Student: The target is the bacterial molecular chaperone Tir, possibly just one domain of it, and the binder is a nanobody.

Target sequence: MSEYFNRVKDYLMDLEYRIVTEDAAEELVVIEKEEDGISNVVIDCEDSIVIIEGLLFEMNAGSADIFKSLLMKNREVVHGAFALDETGKRVIFRDTLQLENLDLNELEASLNSLKLVLSEYSAELIEFSKA

Starting nanobody: DVQLVESGGGLVQPGGSLRLSCAASGFTFSSYDMGWFRQAPGKEREFIGAITAQLGAAYYEVSEKGRFTISRDNSKNTLYLQMNSLRPEDTAVYYCAAILHWRDPSRAAYWGQGTLVTVSS

Predicted structure:
Amino acid sequence: MSEYFNRVKDYLMDLEYRIVTEDAAEELVVIEKEEDGISNVVIDCEDSIVIIEGLLFEMNAGSADIFKSLLMKNREVVHGAFALDETGKRVIFRDTLQLENLDLNELEASLNSLKLVLSEYSAELIEFSKA
Amino acid sequence: DVQLVESGGGLVQPGGSLRLSCAASGFTFSSYDMGWFRQAPGKEREFIGAITAQLGAAYYEVSEKGRFTISRDNSKNTLYLQMNSLRPEDTAVYYCAAILHWRDPSRAAYWGQGTLVTVSS
């Protein structure tokens, strides 16, 4: 278990997230904070980076209008971005941070960005999930 | 005391439809992605799909062909699976689960005991 993974876990607890599960072999935790609308968010330490991923929805058929809207919203997202996963069907929130010199403020900023995305865009994202 | 109780299983003819329910208690249902799994005799348990906690958006195992629809009603703490165009290969015990790890849905906090679905001509 790397020194970086332990530091990330300590930061998450300082930010008052609950670690709901841990996979020490993969250096991965799943977090939640109900009051912020954060649930089932994966924090994954890989090589020299930490990956933050939240699954938002899966597209049924996808459309150019939905992709365009998500790309335009990415200019408004302070940290991280909307992205598609490897299947091309699942829309996720994804951010990556460098583990070297990672501090509490950087991790907090990324998670606060997700919190803002959920609070500001949830109604529209729900509509996209039905299309 | 956490409980997940599936219901709605039974015998159905090929081409038929069936709606499964999963009643949840003892935990904050609205905080979990909720999922459906199945296990045919002699096979490994397989993921069917799940539905996200906050947006209520369903996602499915990659090979799913659109015959199944997952929904949830957080006001009733209930998860649903609508199965259409059923085939004998869908015969299995169906389980609901509270998903902790959407990148690996087999990582679940709570499991139901299952409900048997038999599709027979």

Where is the site?

Tutor: It lies mostly on strands, around target Asn40, Val42 and Leu55, with a helix contributing Ser122 to Ser129. Numbering is sequential along each chain, not an antibody scheme. All structures are computed, and every outcome comes from comparing predicted interfaces rather than from measurement. Each step mutates the parent, the best design so far.

Student: What does T28Y do in the nanobody's CDR1?

Tutor: It is predicted to be neutral, so the parent stays. Thr28 grazes target Glu34, and tyrosine rests against it more fully, to no evident advantage.

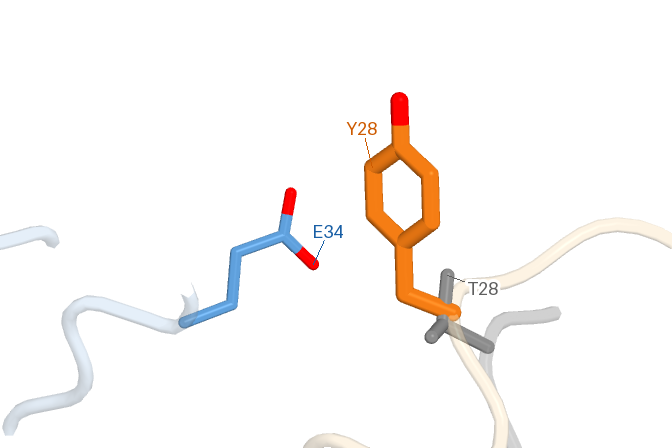
T28Y beside target Glu34, with the old side chain gray, the new one orange and target residues blue. The close-ups each come from a single predicted structure, whose polar contacts are dashed; the text goes by what most predictions agree on, which may be fewer bonds.

Student: And R103T, in CDR3?

Tutor: Predicted affinity is far lower. Arg103 lies against target Val42 and forms salt bridges with target Asp44 and Glu53. Threonine yields no reliable pose, plausibly because it lacks the reach and charge for those acids.

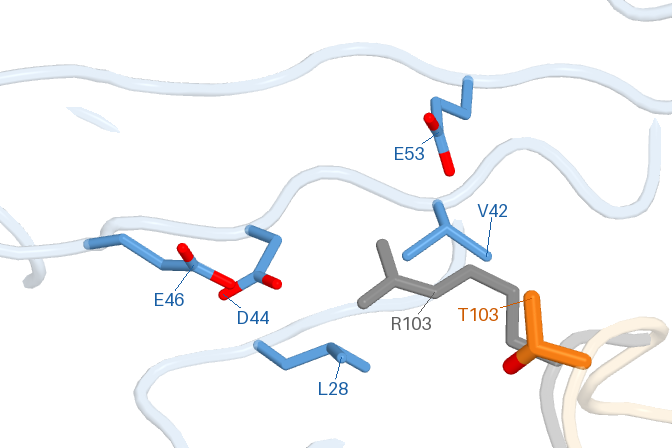
R103T with target Val42, Asp44 and Glu53.

Student: What about L55V in CDR2?

Tutor: It underperforms badly in silico. The binder's Leu55 nestles among target Leu56, Ser122, Leu125 and Ile126. With valine the nanobody cannot be placed confidently, suggesting that this largely hydrophobic patch needs leucine's extra length.

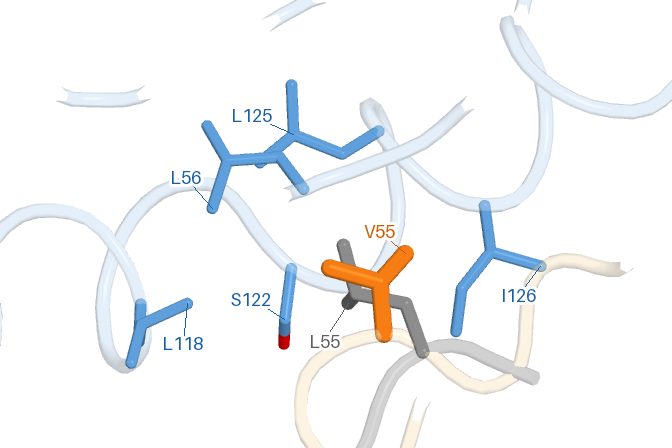
L55V with target Leu56, Ser122, Leu125 and Ile126.

Student: How does Y59V fare?

Tutor: The modelled interaction gets weaker. Tyr59, in CDR2, touches target Leu55 and Glu58. Valine reaches both too, but probably covers them less fully.

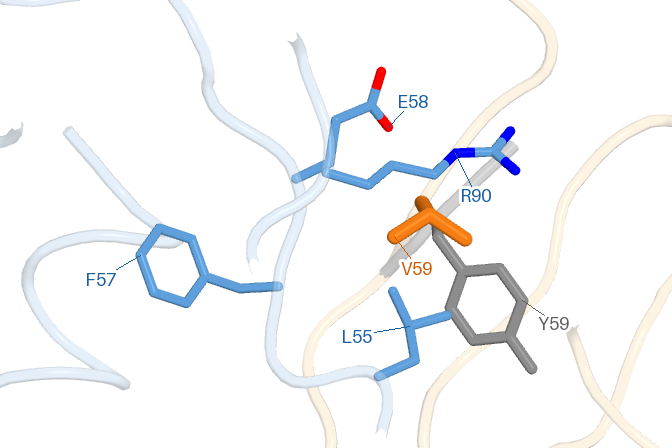
Y59V with target Leu55 and Glu58.

Student: What happens with R103H?

Tutor: It is predicted to be strongly deleterious. Arginine's salt bridges to target Asp44 and Glu53 give way to an uncertain pose. Histidine is shorter and mostly uncharged, so it presumably cannot replace them.

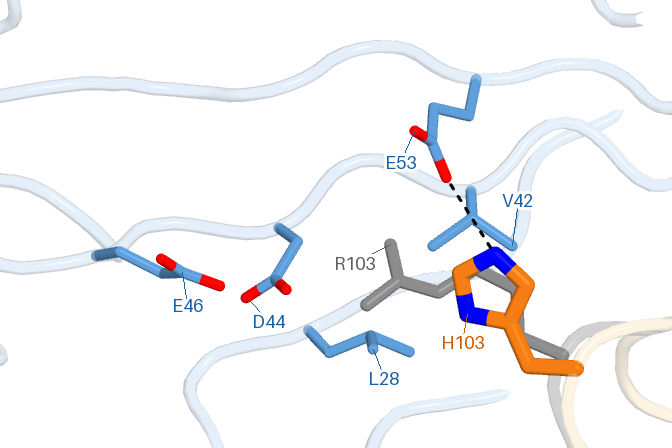
R103H with target Val42, Asp44 and Glu53.

Student: And Y59L?

Tutor: This mutation is predicted to diminish binding. Leucine, like valine, keeps tyrosine's contacts with target Leu55 and Glu58. Since both fall short, this surface may prefer a broad aromatic ring.

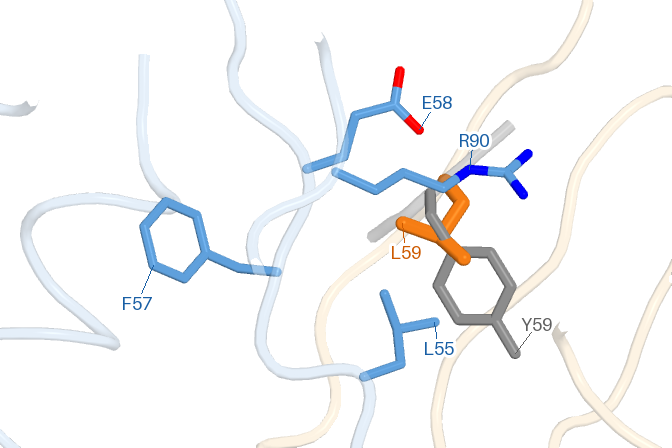
Y59L with target Leu55 and Glu58.

Student: What comes of I99Q in CDR3?

Tutor: Predicted affinity is about the same, so the starting design remains the parent. Ile99 only brushes target Asn40, as glutamine does target Val20. Binder Tyr32 gains a hydrogen bond to target Glu32, but packing on target Thr21, Leu28 and Leu55 is reduced, and binder Lys65 nears the like-charged target Lys89. These shifts may cancel.

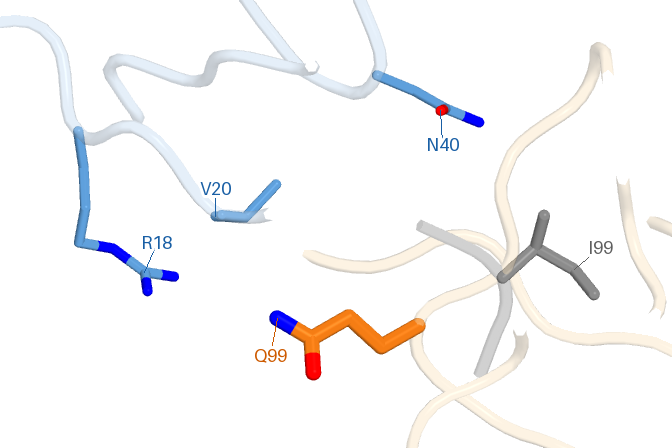
I99Q with target Val20 and Asn40.

Student: And W102I?

Tutor: The modelled interaction gets much weaker. Trp102, in CDR3, hydrogen-bonds with target Asn40 and spreads across Val42, Glu53, Gly54, Leu55 and Ile92 of the target. Isoleucine gives no trustworthy pose, and is probably too small to span that surface.

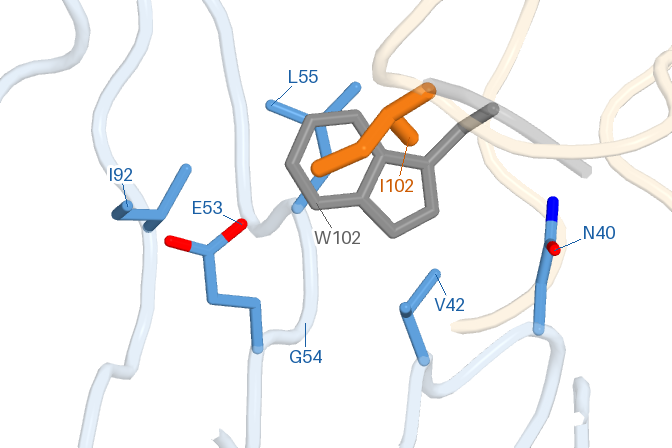
W102I with target Asn40, Val42, Glu53, Gly54, Leu55 and Ile92.

Student: What about S31I in CDR1?

Tutor: It is predicted to boost binding greatly, and this design becomes the parent. Ser31 hardly reaches target Glu32, Glu34 and Ser39, whereas isoleucine settles against both glutamates, probably along their nonpolar stems. Binder Gln54 also gains contact with target Ile38 and a hydrogen bond to the backbone of target Leu55.

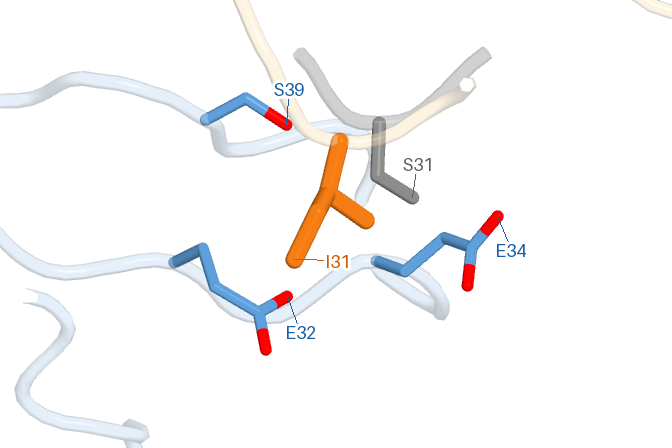
S31I with target Glu32, Glu34 and Ser39.

Student: How does R103G do on this parent?

Tutor: It underperforms severely in silico. Here Arg103 pairs with target Glu53, while glycine leaves the binding pose unresolved, again pointing to a need for a long, positive side chain.

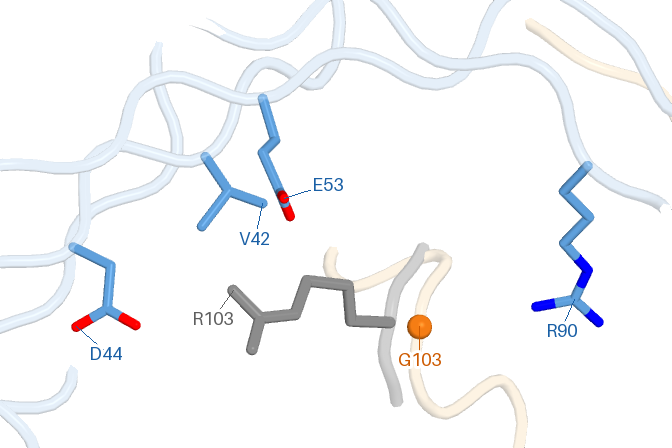
R103G with target Val42, Asp44 and Glu53.

Student: And H101M in CDR3?

Tutor: Its predicted effect is neutral, and it is not kept. His101 contacts target Leu28, Val30 and Val42, and methionine retains the first two. Binder Tyr60 also loses a backbone hydrogen bond to target Arg90. The histidine ring appears dispensable.

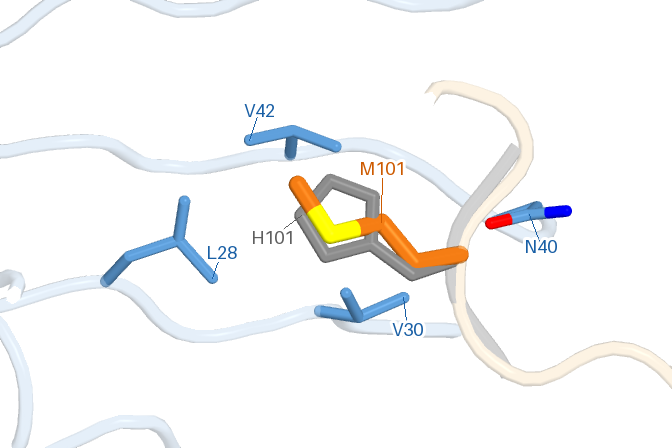
H101M with target Leu28, Val30 and Val42.

Student: What does D33F do in CDR1?

Tutor: It outperforms the parent in silico and is carried forward. Asp33 hydrogen-bonds to target Asn40; phenylalanine gives up that bond but lies against both target Asn40 and Leu55. Binder Ile99 gains a backbone hydrogen bond to target Asn40, although binder Ile31 leaves target Glu32, among other shifts. Covering the hydrophobic leucine may outweigh the losses.

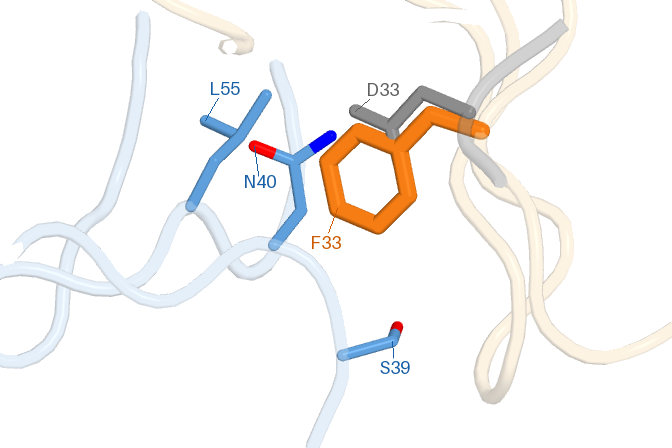
D33F with target Asn40 and Leu55.

Student: And L100E in CDR3?

Tutor: Predicted affinity is lower. Leu100 rests on target Val20 and Thr21. Glutamate keeps the valine contact and hydrogen-bonds to Thr21, while binder Arg107 loses its own bond to that threonine. Placing a charge beside valine may be costly.

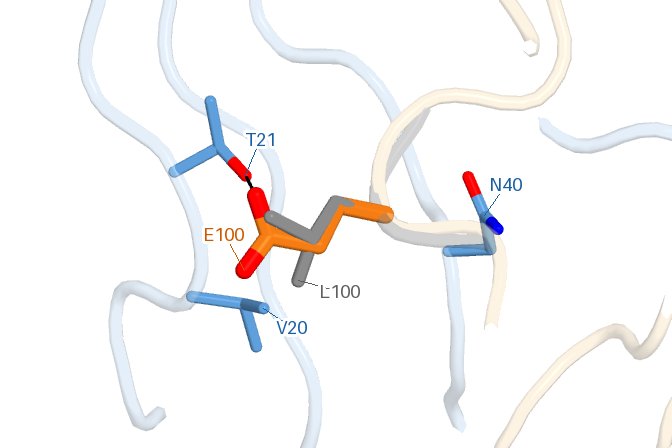
L100E with target Val20 and Thr21.

Student: What about H101N?

Tutor: It is predicted to be beneficial and joins the parent. His101 now touches target Val30 and Val42, and asparagine only Val30. Binder Trp102, however, regains packing on target Val42 and Glu53 and a hydrogen bond to the Asn40 backbone. The smaller neighbour may let it seat better, outweighing lost contacts with target Val20 and Glu86.

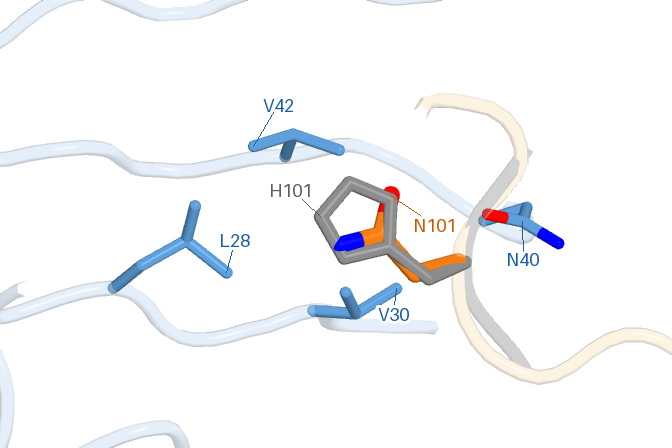
H101N with target Val30, Asn40 and Val42.

Student: How does A57K fare in CDR2?

Tutor: It is predicted to diminish binding sharply. Ala57 sits against target Phe57; lysine keeps that contact and adds a hydrogen bond to target Ser129. The contacts do not explain the loss.

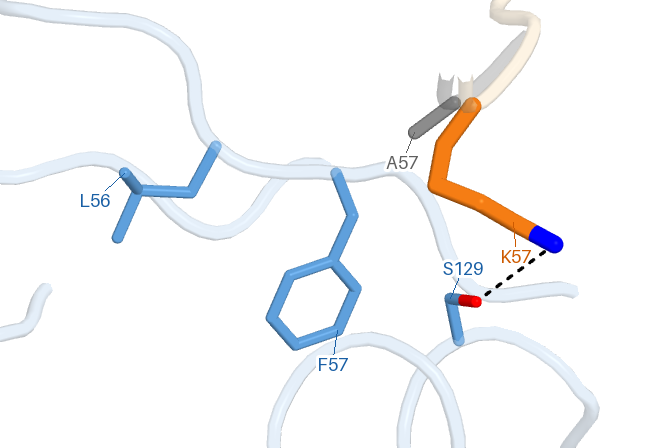
A57K with target Phe57 and Ser129.

Student: And L100Y?

Tutor: The modelled interaction weakens. In this parent Leu100 touches target Thr21. Tyrosine adds target Val20, and binder Ile31 gains a backbone hydrogen bond to target Ser39, so the contacts offer no clear reason.

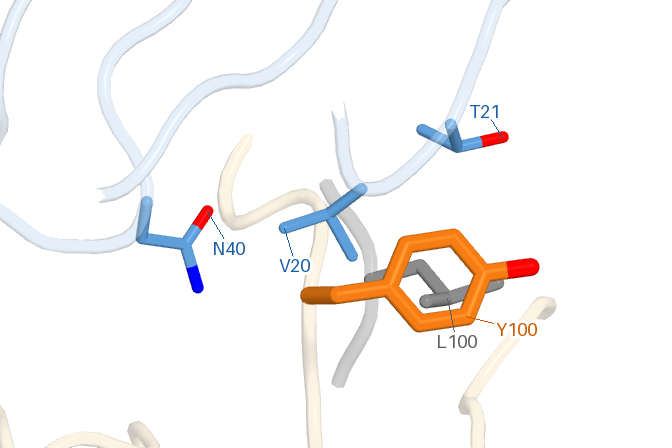
L100Y with target Val20 and Thr21.

Student: Which design comes out best?

Tutor: S31I/D33F/H101N, which has a confidently modelled interface and far higher predicted affinity than the start.

Final nanobody: DVQLVESGGGLVQPGGSLRLSCAASGFTFSIYFMGWFRQAPGKEREFIGAITAQLGAAYYEVSEKGRFTISRDNSKNTLYLQMNSLRPEDTAVYYCAAILNWRDPSRAAYWGQGTLVTVSS

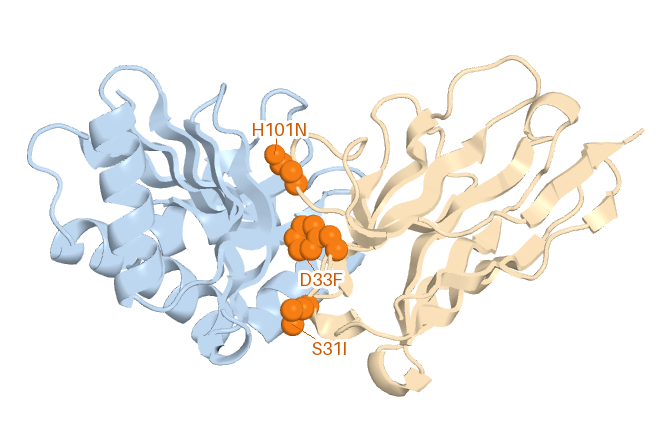
The whole final complex, with the target pale blue, the binder pale orange and side chains that differ from the start as orange spheres.

Student: So what does this target want from a binder?

Tutor: The predictions favor three binder anchors: a large aromatic Trp102 across the strands, a long, positive Arg103 by target Asp44 and Glu53, and binder Leu55 reaching the helix's hydrophobic patch. Around them, they favor nonpolar Ile31, aromatic Phe33 and Tyr59, and compact Asn101 on the binder. They disfavor shrinking the anchors, valine or leucine at position 59, lysine in place of the small Ala57, and glutamate or tyrosine in place of Leu100.